# A nanobody against the helical face of a DUF6673 protein

A surface that mixes hydrocarbon with charge poses a double problem: a binder must shield the nonpolar side chains from water while leaving their charged neighbors either solvated or paired. The target, a DUF6673 domain-containing protein from Lachnospiraceae, presents such a surface, built mostly from helices. The binder is a 113-residue nanobody. All structures and binding outcomes here are computed predictions, with no affinity measurements behind them.

Target sequence: MVIHGICLDFALYNADKDTKEKYFRELEKMQHLLKNVPHGNEQEKNKYLCDSIKQMFDSIFGEGAGVEVCGEENDLLLHMDAYEQLVNEQIRQQEQYNGIMERLGSMRKRK

Starting nanobody: DVQLVESGGGLVQPGGSLRLSCAASESISMFLIVAWYRQGPGEQRELVAVIFLPDFEHYADSVKGRFTISRDNAKNMVYLLMSNLRPEDTAVYYCNRGRRPPWGQGTQVTVSS

Predicted complex (target, then binder):
């Protein structure tokens, strides 16, 4: 997939179980983080979210991936957009996988 | 291809309140990012508020404490409740899925005595 011009190897529903485990672990962390954002200064909230999204990308794709995709600045919408594109791609891959499994299930007539 | 339509703008006195509405052509429950922007005369479009699911909200410093972003997934609506309005809040207001074309026509808010 490509996010902000950066090519990322993101295949969750094939033989690569390591990437799938990392992704869902990081997704859970982000969902928790989004419910527990520090109180106060909007600038501090911005930095916290931007750093967390960079860390998510680094964990999944390797050190430096967050900066490559999102830059070094605390551009809030840029980071949120990267996160949304990643989540939407996971959903798209899930739907594609489910469609394959449903077709295989209907081809197996065991009644 | 989700279309967002802004409404609820108007002329209001300083200190007044106004609620802007953003109607989506598709279910907004799948949108992680919904944001309000504004553009004053001769100015660049600037972020006013963003809601990022599940519960993250962020506001421009100039509007924090006065404006509240919210969403109603059942009605496919996003709102911007504006309170204690000031002349500098005068702008065309836009809603968007996080700085993504196409932009709507917006809704004009004019704060003037």

Numbering runs sequentially along each chain, without an antibody scheme. Substitutions always refer to the nanobody, and each variant is built on and compared with the current lead, initially the starting design.

## The nonpolar patch and CDR1

Against the target, p.Ile33Leu/p.Phe56Leu is predicted to perform far worse than the starting design. Binder Ile33 originally touches target Met80 and hydrogen-bonds through its backbone to Glu84, while binder Phe56 lies among target Val37, Lys45, Leu49, Leu76 and Met80. The variant cannot be placed reliably on the target. Both substitutions preserve hydrophobicity, which suggests that shape matters at one or both positions.

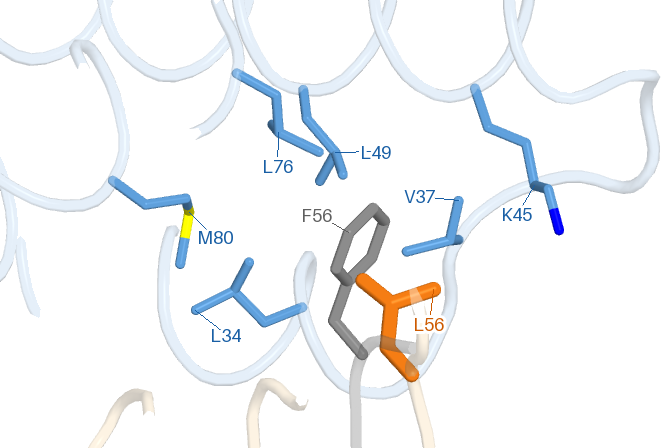
The p.Phe56Leu substitution among target Val37, Lys45, Leu49, Leu76 and Met80, with the old side chain gray, the new one orange and target residues blue. Each close-up shows one of several predicted models, with close polar atoms joined by dashes; the discussion ignores those that don't recur across predictions.

With p.Ile33Met alone, predicted binding deteriorates. The docking is again uncertain, so there are no new contacts to read. Isoleucine branches at its beta carbon, and flexible, unbranched methionine may be less able to hold the backbone toward target Glu84.

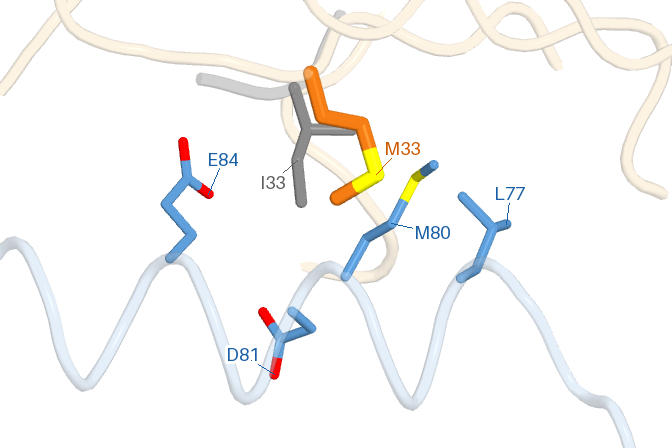
The p.Ile33Met substitution beside target Leu77, Met80, Asp81 and Glu84.

Owing to p.Ser29Val/p.Met30Arg, the modeled complex strengthens. Neither original residue keeps a lasting contact with the target, nor does the new Val29, but Arg30 forms a salt bridge to target Glu95. That ion pair is the likelier cause, although the substitutions are not tested separately. This variant becomes the current lead.

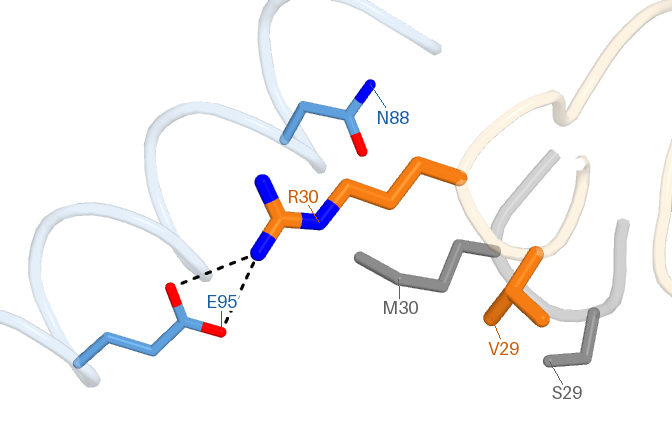
The p.Ser29Val/p.Met30Arg substitutions with target Asn88 and Glu95.

## The polar margins

The p.Asp55Asn/p.Tyr59Asn variant is expected to bind more weakly than the current lead. Binder position 55 only grazes target Leu34 and Lys35, before and after. Position 59 loses its backbone hydrogen bond to target Glu42, and a new bond from binder His58 to target Asn46 apparently fails to compensate. A side-chain substitution can thus disturb a main-chain interaction.

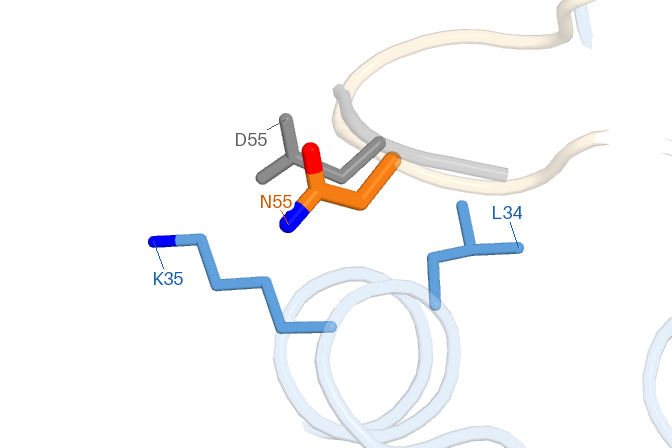
The p.Asp55Asn substitution near target Leu34 and Lys35.

The p.Arg30Lys/p.Arg99Glu variant performs far worse in the prediction. Lys30 keeps the positive charge but gives up the bridge to target Glu95 and merely brushes Asn88, perhaps for want of arginine's reach. Glu99 rests against target Leu77, but cannot pair with target Asp75 as Arg99 does. Either loss could contribute, and a new contact between binder Asp55 and target Lys35 does not offset them.

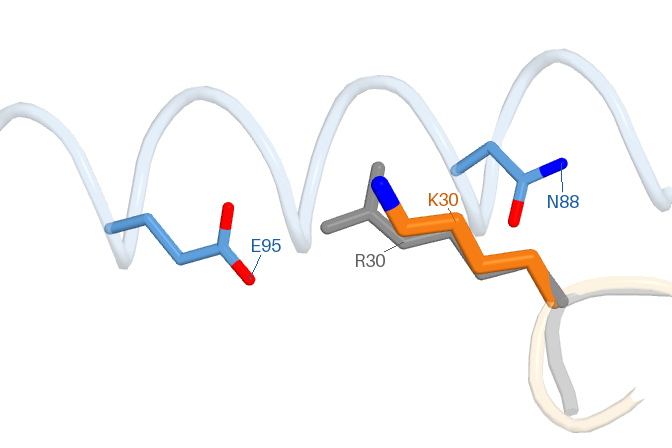
The p.Arg30Lys substitution with target Asn88 and Glu95.

For p.His58Thr, predicted binding improves on the current lead. Binder His58 lies against target Glu42 and Leu76. Threonine retains the Leu76 contact and hydrogen-bonds to target Glu42 and Asn46, while binder Tyr37 loses touch with target Leu77. A compact hydroxyl, able to donate and accept hydrogen bonds, seems to suit this margin better than an imidazole ring. The substitution is carried forward.

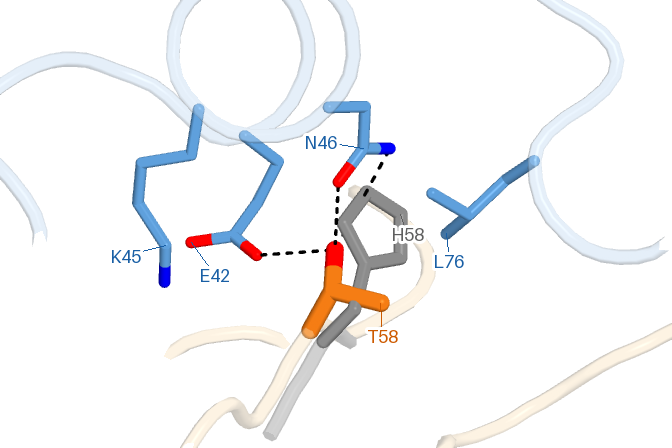
The p.His58Thr substitution among target Glu42, Lys45, Asn46 and Leu76.

## CDR2 and the surrounding contacts

With p.Phe56Leu/p.Arg100Gly, the computed complex weakens greatly. In the current lead, binder Phe56 spans target Leu34, Val37, Lys45, Leu49 and Met80, and binder Arg100 pairs with target Asp81 and Glu84. No dependable binding geometry emerges for the variant. Leucine offers less surface than the ring and glycine carries no charge, so both are plausible liabilities.

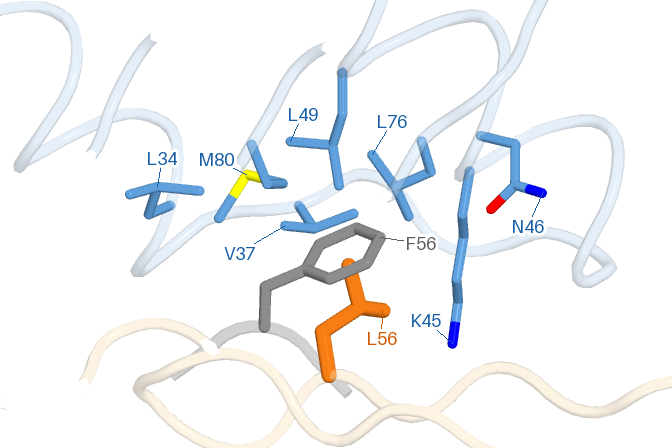
The p.Phe56Leu substitution among target Leu34, Val37, Lys45, Leu49 and Met80.

The p.Phe56Glu/p.Arg99Ile variant is predicted to bind far more weakly than the current lead. Its position on the target is unresolved, leaving it unknown whether Ile99 could inherit the arginine's contact with target Leu77. Glu56 would bring a carboxylate into the largely nonpolar surroundings of the phenyl ring, probably at a high desolvation cost.

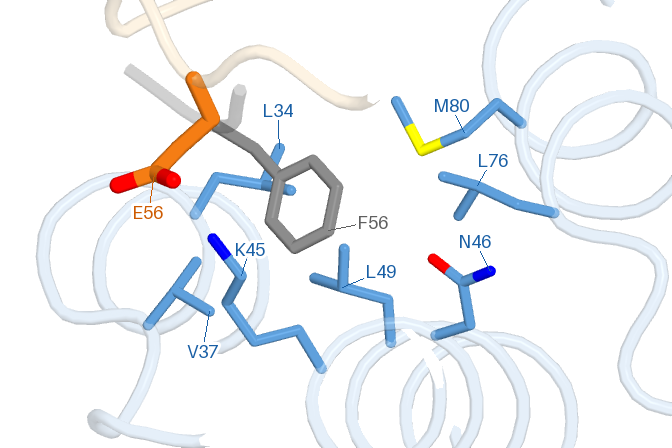
The p.Phe56Glu substitution among target Leu34, Val37, Lys45, Leu49 and Met80.

Against the target, p.Asp55Phe is predicted to perform on par with the current lead. The ring settles against target Leu34 and Lys35, which aspartate only skims. Binder Leu53 gains contact with target Leu34, and Thr58 with target Asn46, but binder Pro54 loses its hold on Leu34. Added contact here brings no evident benefit, and Asp55 stays.

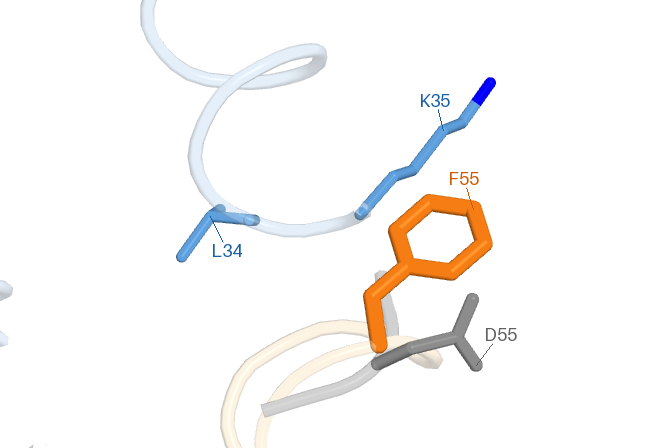
The p.Asp55Phe substitution beside target Leu34 and Lys35.

For p.Ile33Val/p.Pro54Glu/p.Glu57Leu, modeled binding improves. Val33, still beta-branched, keeps contact with target Met80, though not with Glu84 in this model. Glu54 abandons the proline's contacts with target Leu34 and Lys35, while binder Leu53 moves against Leu34. Leu57 preserves the backbone hydrogen bond to target Lys45, and binder Thr58 parts from target Leu76. These contacts do not explain the gain. All three substitutions enter the current lead.

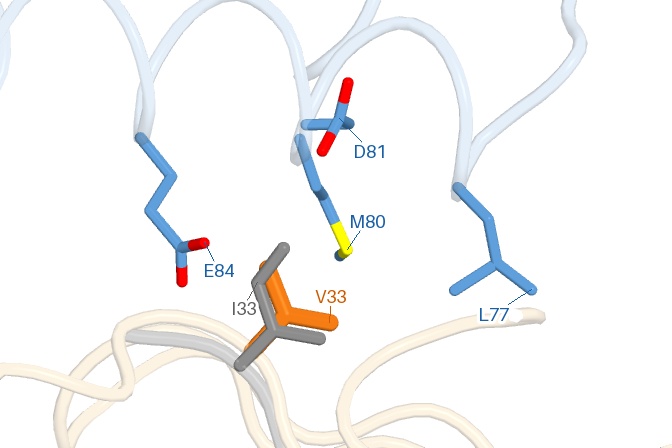
The p.Ile33Val substitution beside target Leu77, Met80, Asp81 and Glu84.

## Around target Met80 and its acidic neighbors

Owing to p.Leu57His/p.Gly98Leu, the predicted complex weakens sharply. His57 maintains the backbone bond to target Lys45. Where Gly98 hardly reaches target Leu77, Leu98 presses against target Asp81, and binder Arg100 loses its bridge to target Glu84. Hydrocarbon crowding a carboxylate may be unfavorable, but a cost from His57 cannot be excluded.

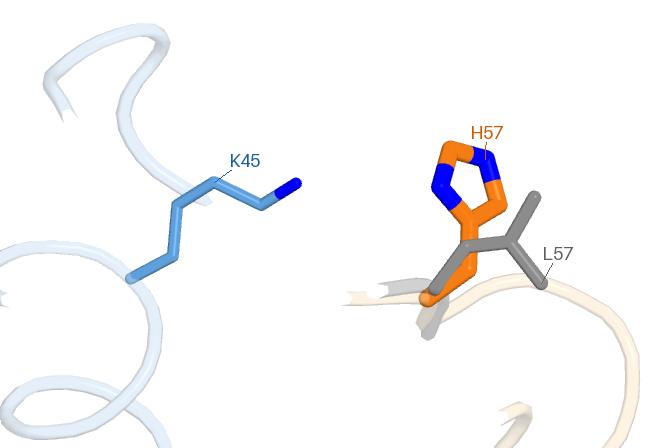
The p.Leu57His substitution next to target Lys45.

The p.Leu32Phe/p.Val33Ile/p.Phe52Asp variant is expected to bind much more weakly than the current lead. Beforehand, binder Leu32 contacts target Tyr83, Glu84 and Val87, Val33 touches target Met80, and Phe52 covers target Leu34, Leu49, Met80 and Tyr83. Afterward, no trustworthy arrangement is found. Ile33 appears in earlier leads, so suspicion falls on the charge at 52 or the added bulk at 32.

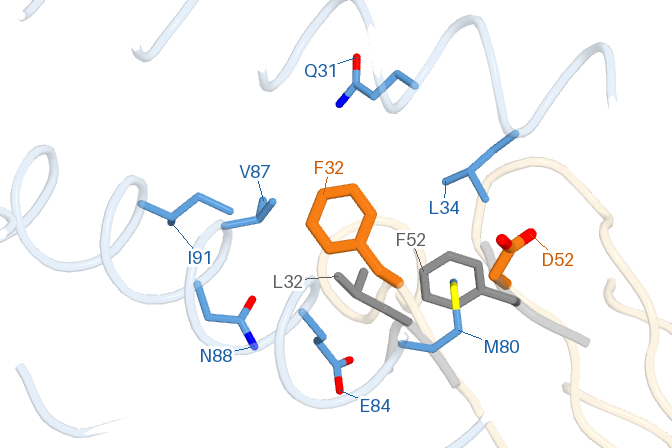
The p.Leu32Phe/p.Phe52Asp substitutions with target Leu34, Met80, Glu84 and Val87.

The p.Phe52Thr/p.Arg100Lys variant performs far worse in the computation. Lys100 keeps the salt bridges to target Asp81 and Glu84, whereas Thr52 retains only a marginal contact with target Met80. Binder Val50 and Leu53 lose their contacts with target Met80 and Leu34, respectively, and Leu32 loses its backbone bond to target Glu84, although binder Glu54 now meets target Leu34 and Lys35. The missing ring is the probable cause, since it seems to support the surrounding interface.

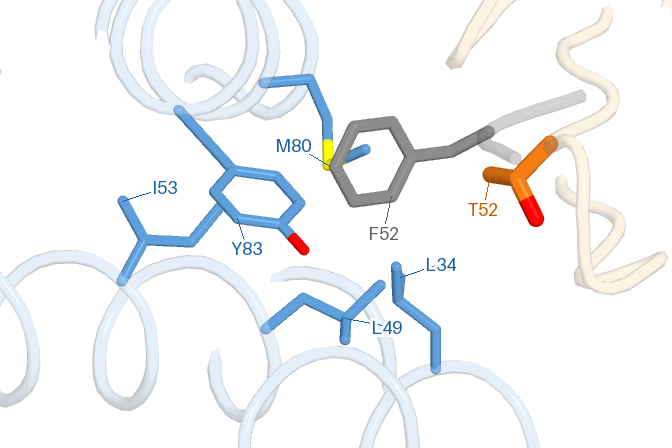
The p.Phe52Thr substitution among target Leu34, Leu49, Ile53, Met80 and Tyr83.

With p.Val50Leu, predicted binding deteriorates markedly. Valine touches target Leu77 and Met80, leucine only Met80. Binder Phe56 exchanges target Met80 for Leu76, and both the Leu32 backbone bond to target Glu84 and the Arg99 bridge to target Asp75 disappear. Such scattered losses suggest that the slightly larger side chain wedges the surfaces out of register.

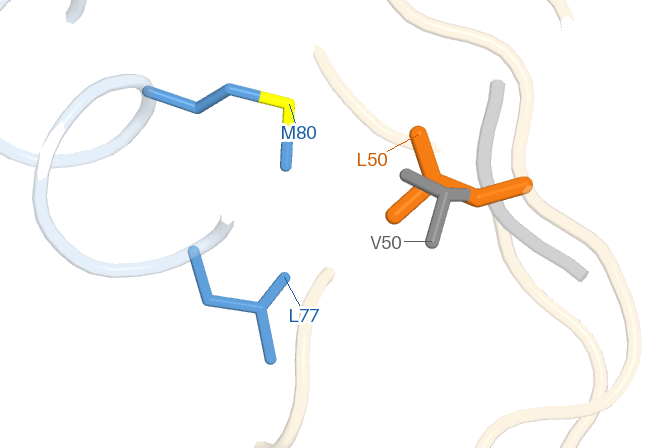
The p.Val50Leu substitution beside target Leu77 and Met80.

## The CDR loops along the rim

Under p.Leu53Phe/p.Gly98His, the modeled complex weakens. Phe53 extends the leucine's contact with target Leu34 to Gln31. His98 sits at the fringe of target Asp81 and Glu84, and binder Arg100 no longer bridges to either. The histidine may displace the arginine, though the ring at 53 could carry its own cost.

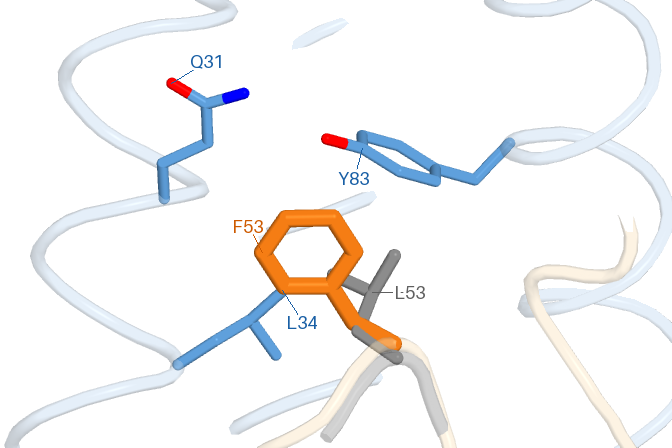
The p.Leu53Phe substitution near target Gln31, Leu34 and Tyr83.

The p.Phe31Met/p.Leu53Gly variant is predicted to bind more strongly than the current lead. Met31, like the phenylalanine, scarcely meets target Glu84, and Gly53 surrenders the contact with target Leu34. The gains lie elsewhere: binder Arg30 adds a backbone hydrogen bond to target Asn88, and Asp55 leans against target Lys35. Less bulk may let the loops settle more closely. Both substitutions are retained.

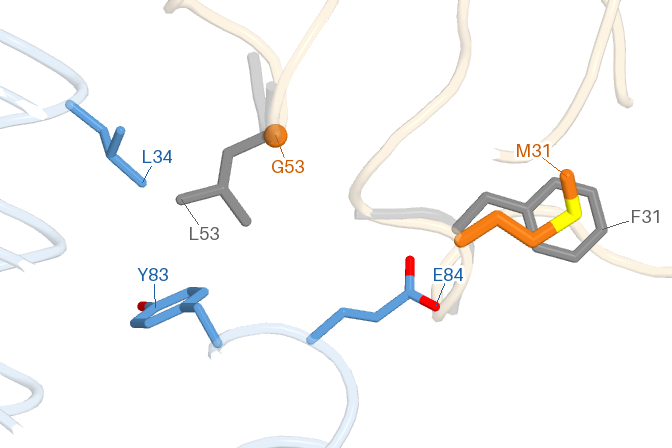
The p.Phe31Met/p.Leu53Gly substitutions with target Leu34, Tyr83 and Glu84.

Against the target, p.Asp55Tyr/p.Tyr59Arg/p.Arg99Pro is predicted to perform far worse than the current lead. The original residues touch target Lys35, hydrogen-bond to Glu42 and pair with Asp75, respectively; the variant yields no credible docking. Since position 55 earlier tolerates an aromatic ring, the other substitutions are likelier culprits, with proline both removing a charge and constraining CDR3.

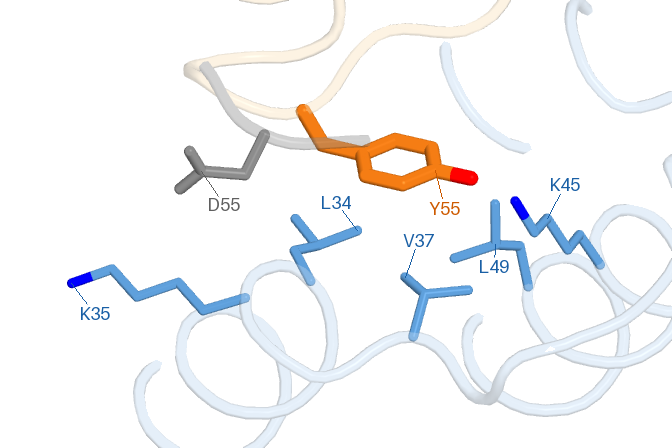
The p.Asp55Tyr substitution near target Leu34, Lys35, Val37, Lys45 and Leu49.

For p.Val33Ile/p.Gly98Asp, computed binding is essentially unchanged. In the current lead, Val33 contacts target Met80 and Glu84 and bonds to the latter through its backbone; isoleucine keeps all this and also reaches target Asp81. Asp98 makes no persistent contact, and the bridges from binder Arg97 to target Glu84 and Arg100 to target Asp81 vanish. Losing such bridges is therefore not always costly, unless Ile33 compensates. The current lead stands.

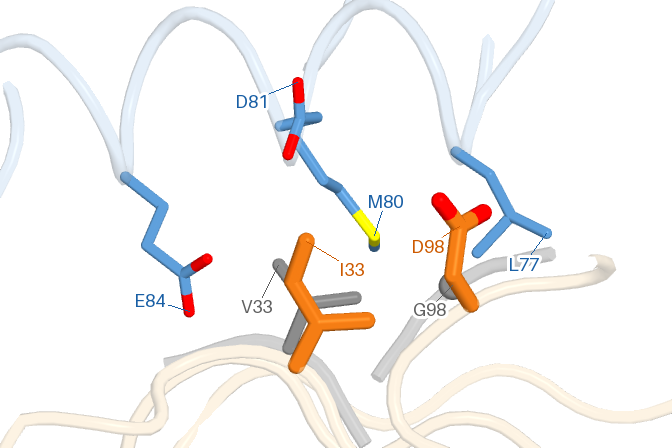
The p.Val33Ile/p.Gly98Asp substitutions with target Leu77, Met80, Asp81 and Glu84.

## The assembled interface

The best design overall carries p.Ser29Val/p.Met30Arg/p.Phe31Met/p.Ile33Val/p.Leu53Gly/p.Pro54Glu/p.Glu57Leu/p.His58Thr. Its interface is modeled with confidence, and it is predicted to bind far better than the starting nanobody.

Final nanobody: DVQLVESGGGLVQPGGSLRLSCAASESIVRMLVVAWYRQGPGEQRELVAVIFGEDFLTYADSVKGRFTISRDNAKNMVYLLMSNLRPEDTAVYYCNRGRRPPWGQGTQVTVSS

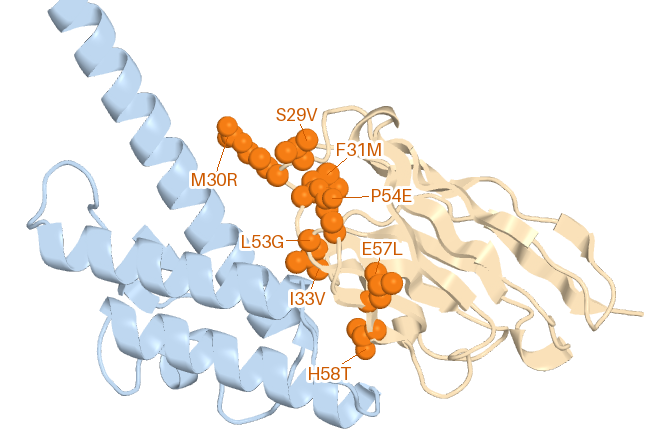
The final complex, with the target pale blue, the binder pale orange and side chains that differ from the start as orange spheres.

The predictions favor a closely fitted nonpolar center. Binder Phe52 and Phe56 cover the target patch around Leu34, Leu49 and Met80, and every variant replacing either fares far worse, though always with other substitutions present. Beside them, position 50 prefers valine to leucine, and position 33 accepts beta-branched valine or isoleucine more readily than methionine. Binder Leu32 lies against target Tyr83 and, like Val33, offers its backbone to target Glu84.

At the margins, the models favor Thr58 for hydrogen bonding to target Glu42 and Asn46, flanked by backbone bonds from Leu57 to target Lys45 and Tyr59 to target Glu42. They also favor Arg30 reaching target Glu95 and a positively charged CDR3 facing target Asp75, Asp81 and Glu84, although not every ion pair appears essential. The features to avoid are small or charged replacements for the central rings, extra bulk at 50, and probably leucine or histidine at 98. Enlarging the rim residues at 53 and 55 brings no predicted advantage in the variants tried.